# Substitutions in an antibody Fv against an anti-sigma factor antagonist

Target, an anti-sigma factor antagonist (residues unprefixed): MEIEHRKDVKADIMTVKGRMDAITTAEFDKKIEEIIQQKGNTIIVDFSGLDYISSAGLRSILSASKKLKGKGGTIILTALKDVVRDVFEISGFSSILTIHESVEKALVEI

Starting Fv (heavy chain H:, light chain L:, each numbered sequentially): VH: EVQLVESGGGLIQPGGSLRLSCVVSGFTVSSYAMSWIRQAPGKGLEWVSVIYKSGYIVYADSVKGRFTISRDSSQNTLYLQMNSLRAEDTAVYYCARVERGFTAWGQGTLVTVSS VL: DIQMTQSPSPLSASVGDRVTITCQASQDVFISLNWYQQKPGKAPKLLIHDASTLQAGVPSRFSGSGSGTDFTFTISSLQPEDIATYYCQQRFDSPWTFGGGTKVEIK

Co-folded model of the target and the binder:
Amino acid sequence: MEIEHRKDVKADIMTVKGRMDAITTAEFDKKIEEIIQQKGNTIIVDFSGLDYISSAGLRSILSASKKLKGKGGTIILTALKDVVRDVFEISGFSSILTIHESVEKALVEI
Amino acid sequence: EVQLVESGGGLIQPGGSLRLSCVVSGFTVSSYAMSWIRQAPGKGLEWVSVIYKSGYIVYADSVKGRFTISRDSSQNTLYLQMNSLRAEDTAVYYCARVERGFTAWGQGTLVTVSS
Amino acid sequence: DIQMTQSPSPLSASVGDRVTITCQASQDVFISLNWYQQKPGKAPKLLIHDASTLQAGVPSRFSGSGSGTDFTFTISSLQPEDIATYYCQQRFDSPWTFGGGTKVEIK
């Protein structure tokens, strides 16, 4: 799993590539914590390069959402595809999390 | 009208094989996640397997390596190939369309595994 | 795997009674929790998805609440046609697991 991070005027943008599972979620969690410690409030996650997500990955995202909400912030997911989109739809994540087609659309909405 | 009709159940000896079919109408089998759920006589419901719209497949641990879910869009049919059958596989097998739950079910087909 | 524990099982009540069934998940499933009704000899029917959202055509006497690990299903005024077994089911993570069921009977 590879994570890239850039700051935009409106948000911190994370690009996640590869697989998000029990082995790799620690890297995601660490990056989320780093952004929060640097006073990041809105995090947009670009999942266009994410090929797979496990239940550990799902819990990691929901934990991050809970933590950000507690600080008046938010996490926004973008660009879900293939099996990742299927998992999010069936798990009911669209009723809990904000999901957009792209980073560009997410930036317009905030 | 949405309909799901299972077939292929019957009596089989342990170690045998059966193939279940679920013919769907009112929607395309590949346009939704599709699942098999089973219920042993007098018992509760047990999820067996799912095939997602993308074609990704998941099995319950109890059937992994023995059962194979598949679909055929040209025949609008979901399948369950069951190999190495055991007595504990005795159940009514339902097919179901998956959305935010099992939103449409067939009436089930009985599989009995007995010597 | 996420285990689902239902109670009570079984349950006897009179017509007109308020019936409450609880479901507890072994791990946080957020709101990804469904309720099904199964009448004898029939396939299950989805009544409630996402903990509290009624399926179309489901009578308003049925309701659900809860999030996380603790969920409640309520029939506000039990009717004779509500004799069935009720199942909760978590949809958060595969394997998708059901509770053991609650058989509701008229006494």

All structures and binding outcomes here are computed predictions, not measurements.

## CDR-H2 and the light-chain loops

Mutant 1 is S to T at position H:54. The serine lies against D82 and makes both a backbone and a side-chain hydrogen bond to D86. Prediction vs. the template, which is the best design so far and here the starting Fv: weaker.

H:T54 keeps the packing and the backbone bond but loses the side-chain bond. Its extra methyl group may turn the hydroxyl away from the carboxylate. The serine stays.

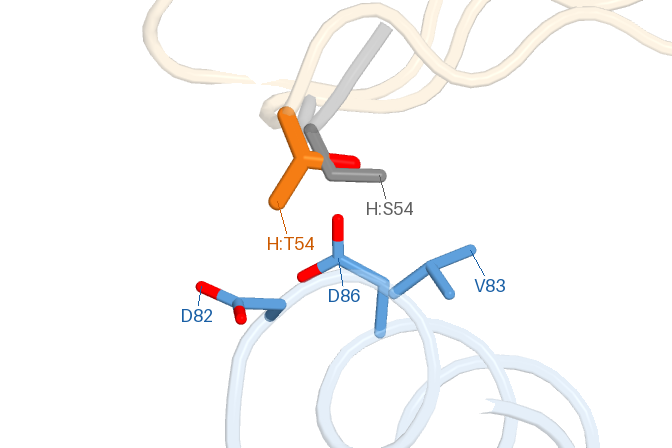
S to T at H:54 beside D82, V83 and D86, with the old side chain gray, the new one orange and target residues blue. In every panel, a dashed line is a polar contact in that particular model; the text goes by what most predictions agree on, which may be fewer bonds.

Mutant 2 combines D to N at position L:28 with F to G at position L:92. L:D28 has a backbone hydrogen bond to R59, and L:F92 rests on L58, R59 and F93. Predicted classification: strongly affinity-reducing.

Both new residues only graze the target. L:D93 gains a salt bridge to R59, while H:R100 loses its bond to S94. Removing a ring from a hydrophobic patch is the likeliest cost, though the substitutions are not separated.

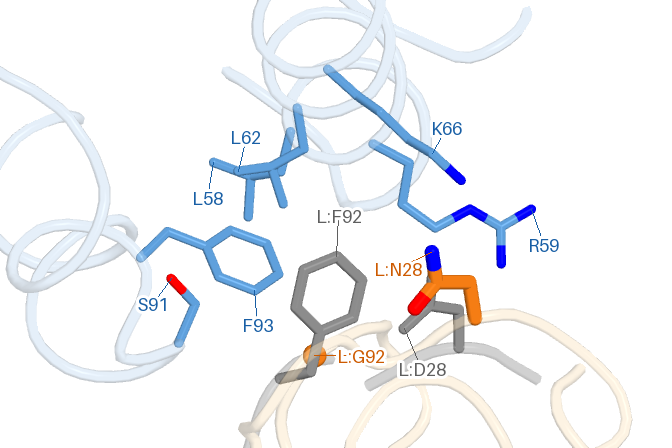
F to G at L:92 and D to N at L:28, with target L58, R59, L62, K66, S91 and F93.

Mutant 3 carries S to D at position H:54, D to I at position L:28 and S to M at position L:32. The old residues hydrogen-bond to D86, R59 and the S91 backbone, respectively. This variant is expected to bind much less strongly.

No reliable pose emerges, so contacts cannot explain the result. An aspartate beside D82 and D86 could plausibly be repelled.

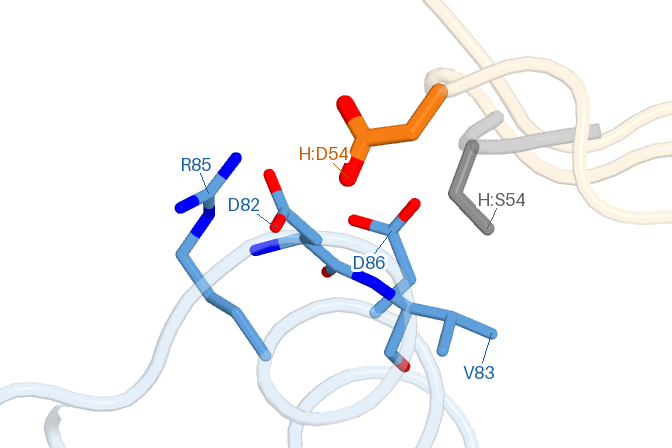
S to D at H:54, with target D82, V83, R85 and D86.

Mutant 4 carries G to A at position H:55, F to Y at position L:30 and D to S at position L:50. Of the old residues, only L:F30 has a steady contact, with L62. Computed outcome: binder likely tighter than the template.

L:Y30 spans R59, L62 and F93, L:S50 brushes G92, and H:A55 makes no lasting contact. L:R91 stops packing against I90. Tyrosine's polar-tipped ring may suit a patch that mixes arginine with hydrophobic residues, but its share of the gain is not isolated. All three substitutions enter the template.

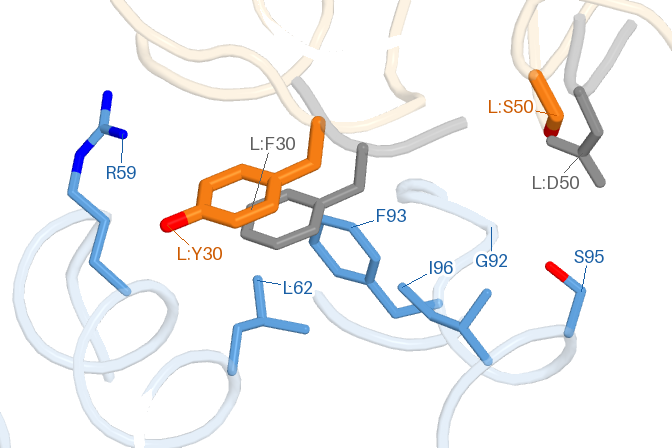
F to Y at L:30 and D to S at L:50, with target R59, L62, G92, F93, S95 and I96.

## Aromatic and charged residues of CDR-H2

Mutant 5 pairs Y to R at position H:52 with I to A at position L:31. H:Y52 lies on D86 and I90, while L:I31 now only skims G92, F93, S95 and I96. In the modelled complex, this variant binds far less favorably than the template.

Its placement is too uncertain to assign contacts. A flexible, charged arginine may be a poor replacement for a flat ring over I90.

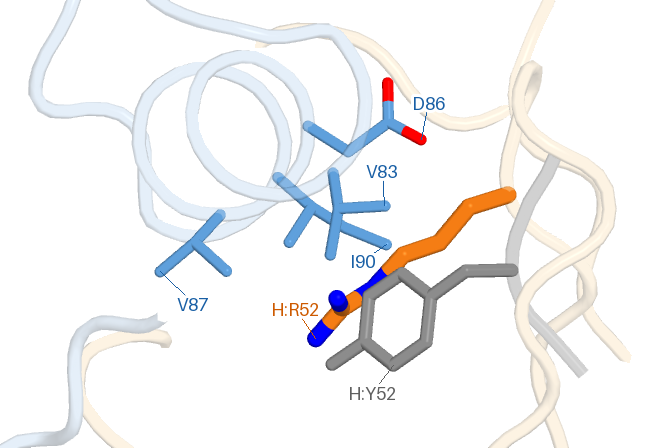
Y to R at H:52, with target V83, D86, V87 and I90.

Mutant 6 carries Y to F at position H:56, D to L at position L:28 and S to M at position L:32. H:Y56 sits against target Y52 and V83, and the other two hydrogen-bond to R59 and S91. Carrying these substitutions, the binder is predicted to bind worse.

H:F56 keeps the packing and L:L28 keeps the backbone bond. L:M32 trades its hydrogen bond for contact with S91 and F93. L:Y30 loses F93, while L:R91 regains I90. Methionine may crowd the tyrosine off F93, though any of the three could contribute.

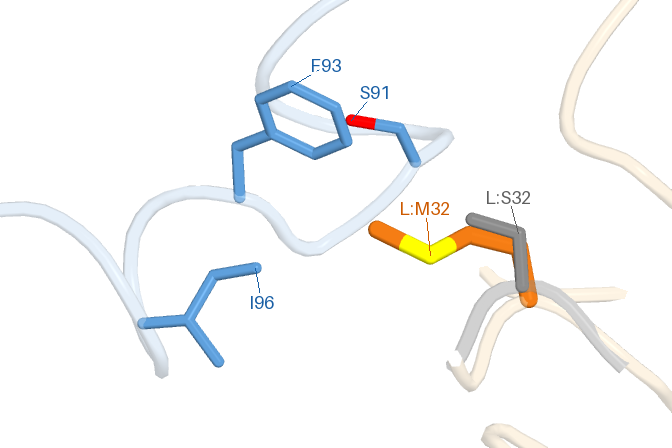
S to M at L:32, with target S91, F93 and I96.

Mutant 7 is K to Y at position H:53, where the lysine forms a salt bridge with E89. Tyrosine vs. the template: modelled as weaker.

H:Y53 hydrogen-bonds to R85 and leans on R85 and D86, and H:R100 picks up a salt bridge to E89. These contacts apparently do not make up for removing a positive charge beside an acidic stretch.

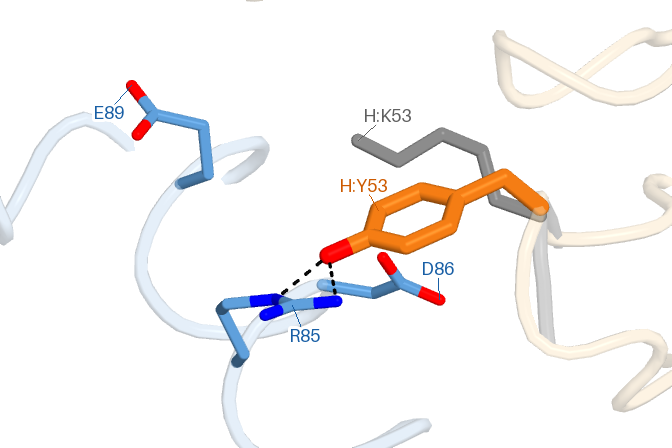
K to Y at H:53, with target R85, D86 and E89.

Mutant 8 combines Y to E at position H:52 with S to I at position H:54. The tyrosine covers D86 and I90, and the serine touches D82 and bonds to D86. Predicted classification: strongly affinity-reducing.

There is no dependable pose to inspect. Glutamate probably brings like charge close to D86, and isoleucine has no hydroxyl to offer it.

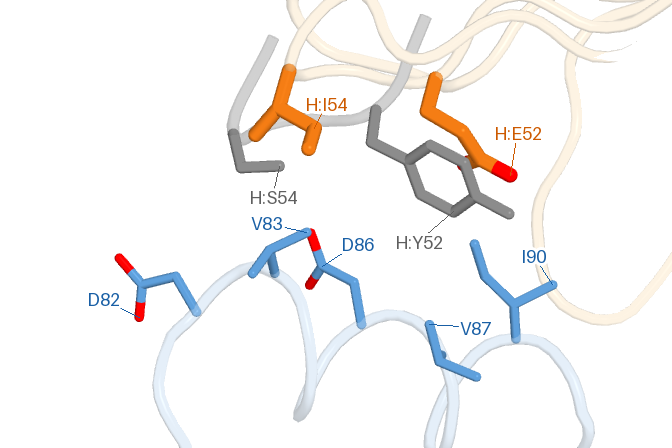
S to I at H:54 and Y to E at H:52, with target D82, V83, D86, V87 and I90.

Mutant 9 pairs Y to W at position H:56 with F to S at position L:92. H:Y56 contacts target Y52 and V83, and L:F92 contacts S55, L58, R59 and F93. This variant is expected to bind much less strongly.

The binding geometry is unresolved. As in mutant 2, a large drop accompanies loss of the L:92 ring, although the bulkier tryptophan may also fit poorly.

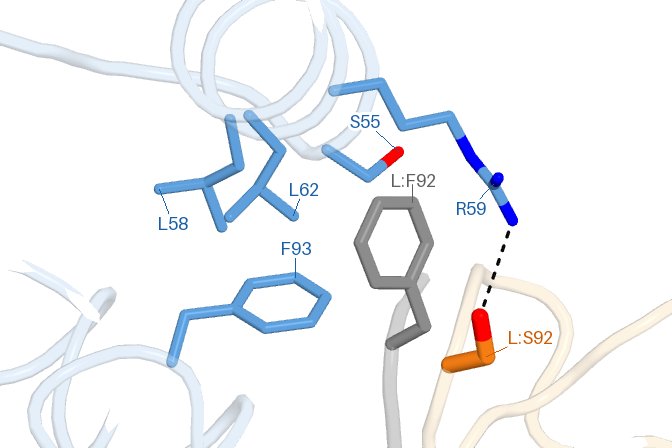
F to S at L:92, with target S55, L58, R59, L62 and F93.

## The light-chain face

Mutant 10 combines Y to N at position L:30 with R to Y at position L:91. L:Y30 covers R59, L62 and F93, while L:R91 only grazes I90. Computed outcome: binder likely far looser than the template, which is still mutant 4.

L:N30 contacts I96 instead, and L:Y91 settles against I90 and S91. L:F92 gains a backbone bond to S91 but leaves S55. Uncovering L62 and F93 may be the main cost, though a ring at L:91 could also disturb the loop.

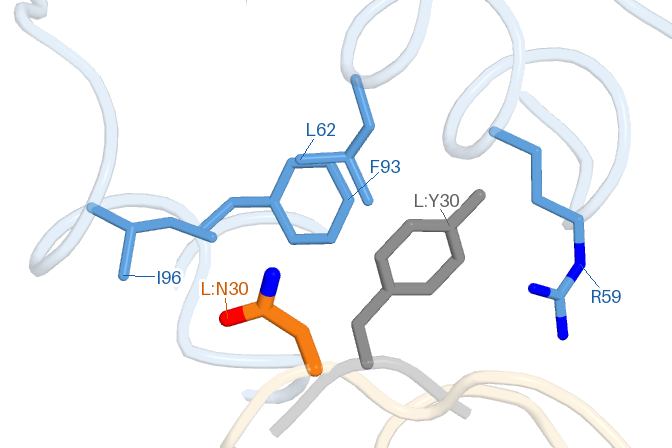
Y to N at L:30, with target R59, L62, F93 and I96.

Mutant 11 is I to F at position L:31, where isoleucine makes only glancing contact with G92, F93, S95 and I96. In the modelled complex, this variant binds more favorably than the template.

L:F31 packs against G92, F93 and I96, probably because the larger ring reaches nonpolar surface that isoleucine leaves open. The gain comes despite loss of the bond from L:S32 to S91. This mutant becomes the template.

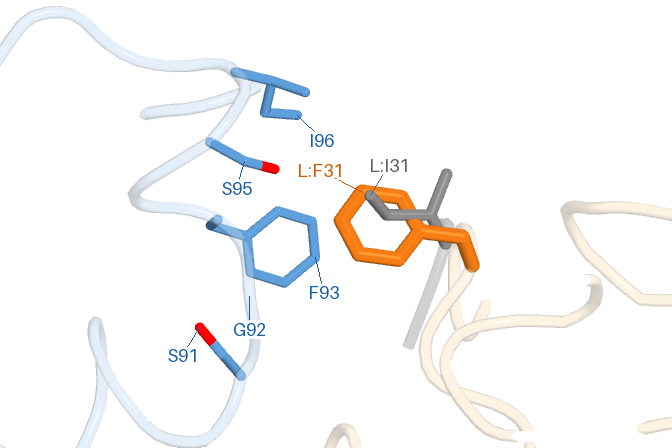
I to F at L:31, with target S91, G92, F93, S95 and I96.

Mutant 12 is Q to E at position L:55, a CDR-L2 site with no persistent target contact. Carrying glutamate, the binder is predicted to bind worse.

L:E55 also stays clear of the target, and the L:S32 bond to S91 returns. The contacts do not explain the drop.

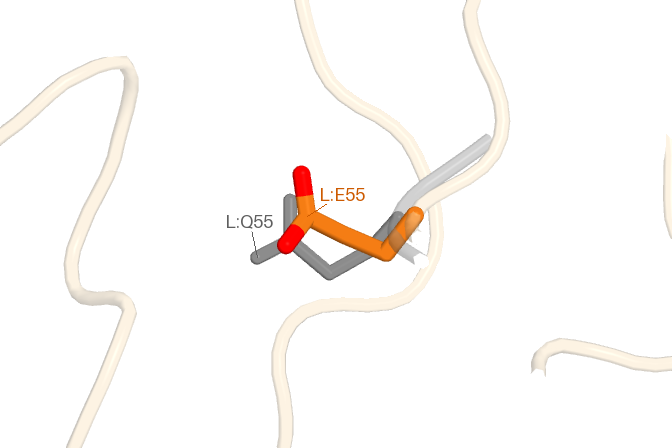
Q to E at L:55, with no target residue near enough to draw.

## CDR-L3, CDR-H3 and CDR-L1

Mutant 13 pairs R to S at position L:91 with W to F at position L:96. In this template, L:R91 skims I90 and L:W96 has no steady contact. Predicted classification: affinity-enhancing.

L:F96 rests on I90, and L:S91 lightly touches target I90 and S91. L:S32 both bonds to and packs against target S91, and H:R100 bonds to S94. The smaller side chains may let neighboring loops seat more closely, though neither is tested alone. Both join the template.

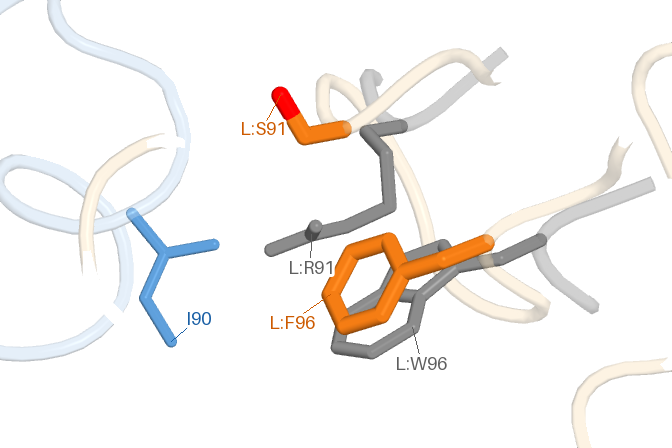
R to S at L:91 and W to F at L:96, with target I90.

Mutant 14 carries Y to K at position L:30, D to E at position L:93 and F to N at position L:96. L:Y30 covers R59, L62 and F93, L:D93 bonds to S55, and L:F96 contacts I90. This variant is expected to bind much less strongly.

L:K30 keeps L62 and F93 but loses R59, L:E93 retains S55, and L:N96 hardly reaches I90. H:Y56 leaves target Y52, L:Q27 loses its R59 bond, and L:S32 stops packing against S91. Repulsion from R59 and poorer burial of I90 are both plausible causes.

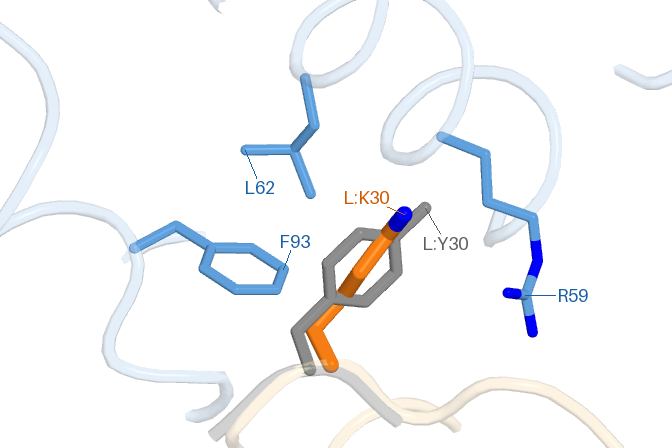
Y to K at L:30, with target R59, L62 and F93.

Mutant 15 is R to Y at position H:100 in CDR-H3, where arginine lies on G92 and hydrogen-bonds to S94. Computed outcome: binder likely looser than the template.

H:Y100 merely brushes E89 and I90, and L:S32 loses its packing against S91. The rigid ring probably cannot follow arginine's path to S94.

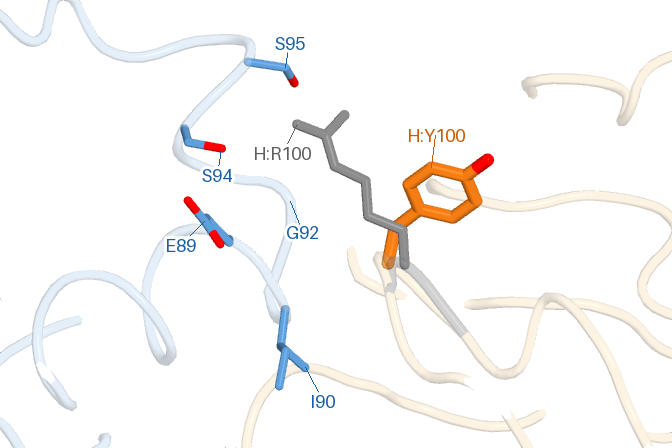
R to Y at H:100, with target E89, I90, G92, S94 and S95.

Mutant 16 carries Q to R at position L:27, F to Y at position L:31 and D to K at position L:93. L:Q27 bonds to R59, L:F31 covers G92, F93 and I96, and L:D93 bonds to S55. In the modelled complex, this variant binds far less favorably.

L:R27 only grazes R59, L:Y31 only grazes F93 and I96, and L:K93 touches S55 without a hydrogen bond. Positive charge near R59 and a hydroxyl on a nonpolar patch may each contribute.

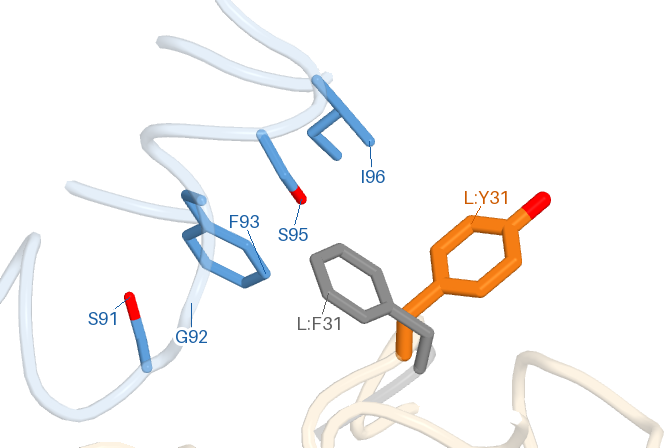
F to Y at L:31, with target S91, G92, F93, S95 and I96.

## The whole interface

The best design is mutant 13, predicted to bind far better than the starting Fv, with a confidently modelled interface. It carries H:A55, L:Y30, L:F31, L:S50, L:S91 and L:F96.

Final sequence: VH: EVQLVESGGGLIQPGGSLRLSCVVSGFTVSSYAMSWIRQAPGKGLEWVSVIYKSAYIVYADSVKGRFTISRDSSQNTLYLQMNSLRAEDTAVYYCARVERGFTAWGQGTLVTVSS VL: DIQMTQSPSPLSASVGDRVTITCQASQDVYFSLNWYQQKPGKAPKLLIHSASTLQAGVPSRFSGSGSGTDFTFTISSLQPEDIATYYCQQSFDSPFTFGGGTKVEIK

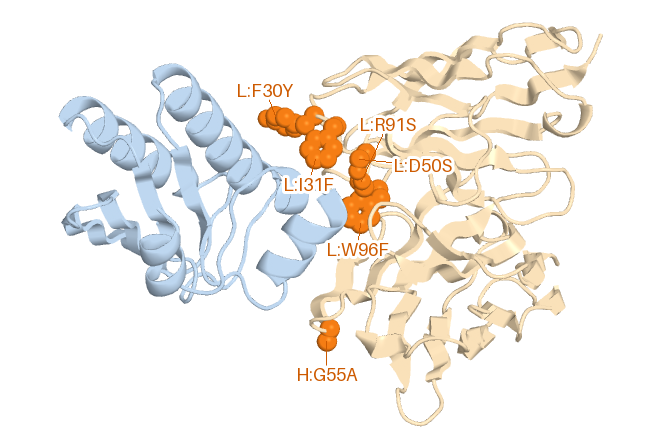
The final complex, with the target pale blue, the binder pale orange and side chains that differ from the start as orange spheres.

The predictions favor aromatic cover of the target's hydrophobic surface: L:Y30 and L:F92 around L58, L62 and F93, L:F31 against F93 and I96, H:Y52 and L:F96 on I90, and H:Y56 by V83. Of the adopted substitutions, only L:F31 is shown to help on its own.

Around these rings, they favor matched polar partners: serine at H:54 for D86, lysine at H:53 for E89 and arginine at H:100 for S94. Combined mutants give less direct support for small serines at L:32 and L:91, glutamine at L:27 for R59 and aspartate at L:93 for S55.

They disfavor replacing interface rings with small or charged residues, placing acids near D82 and D86, and adding positive charge near R59. Glutamate at L:55 is also disfavored, even without a direct contact.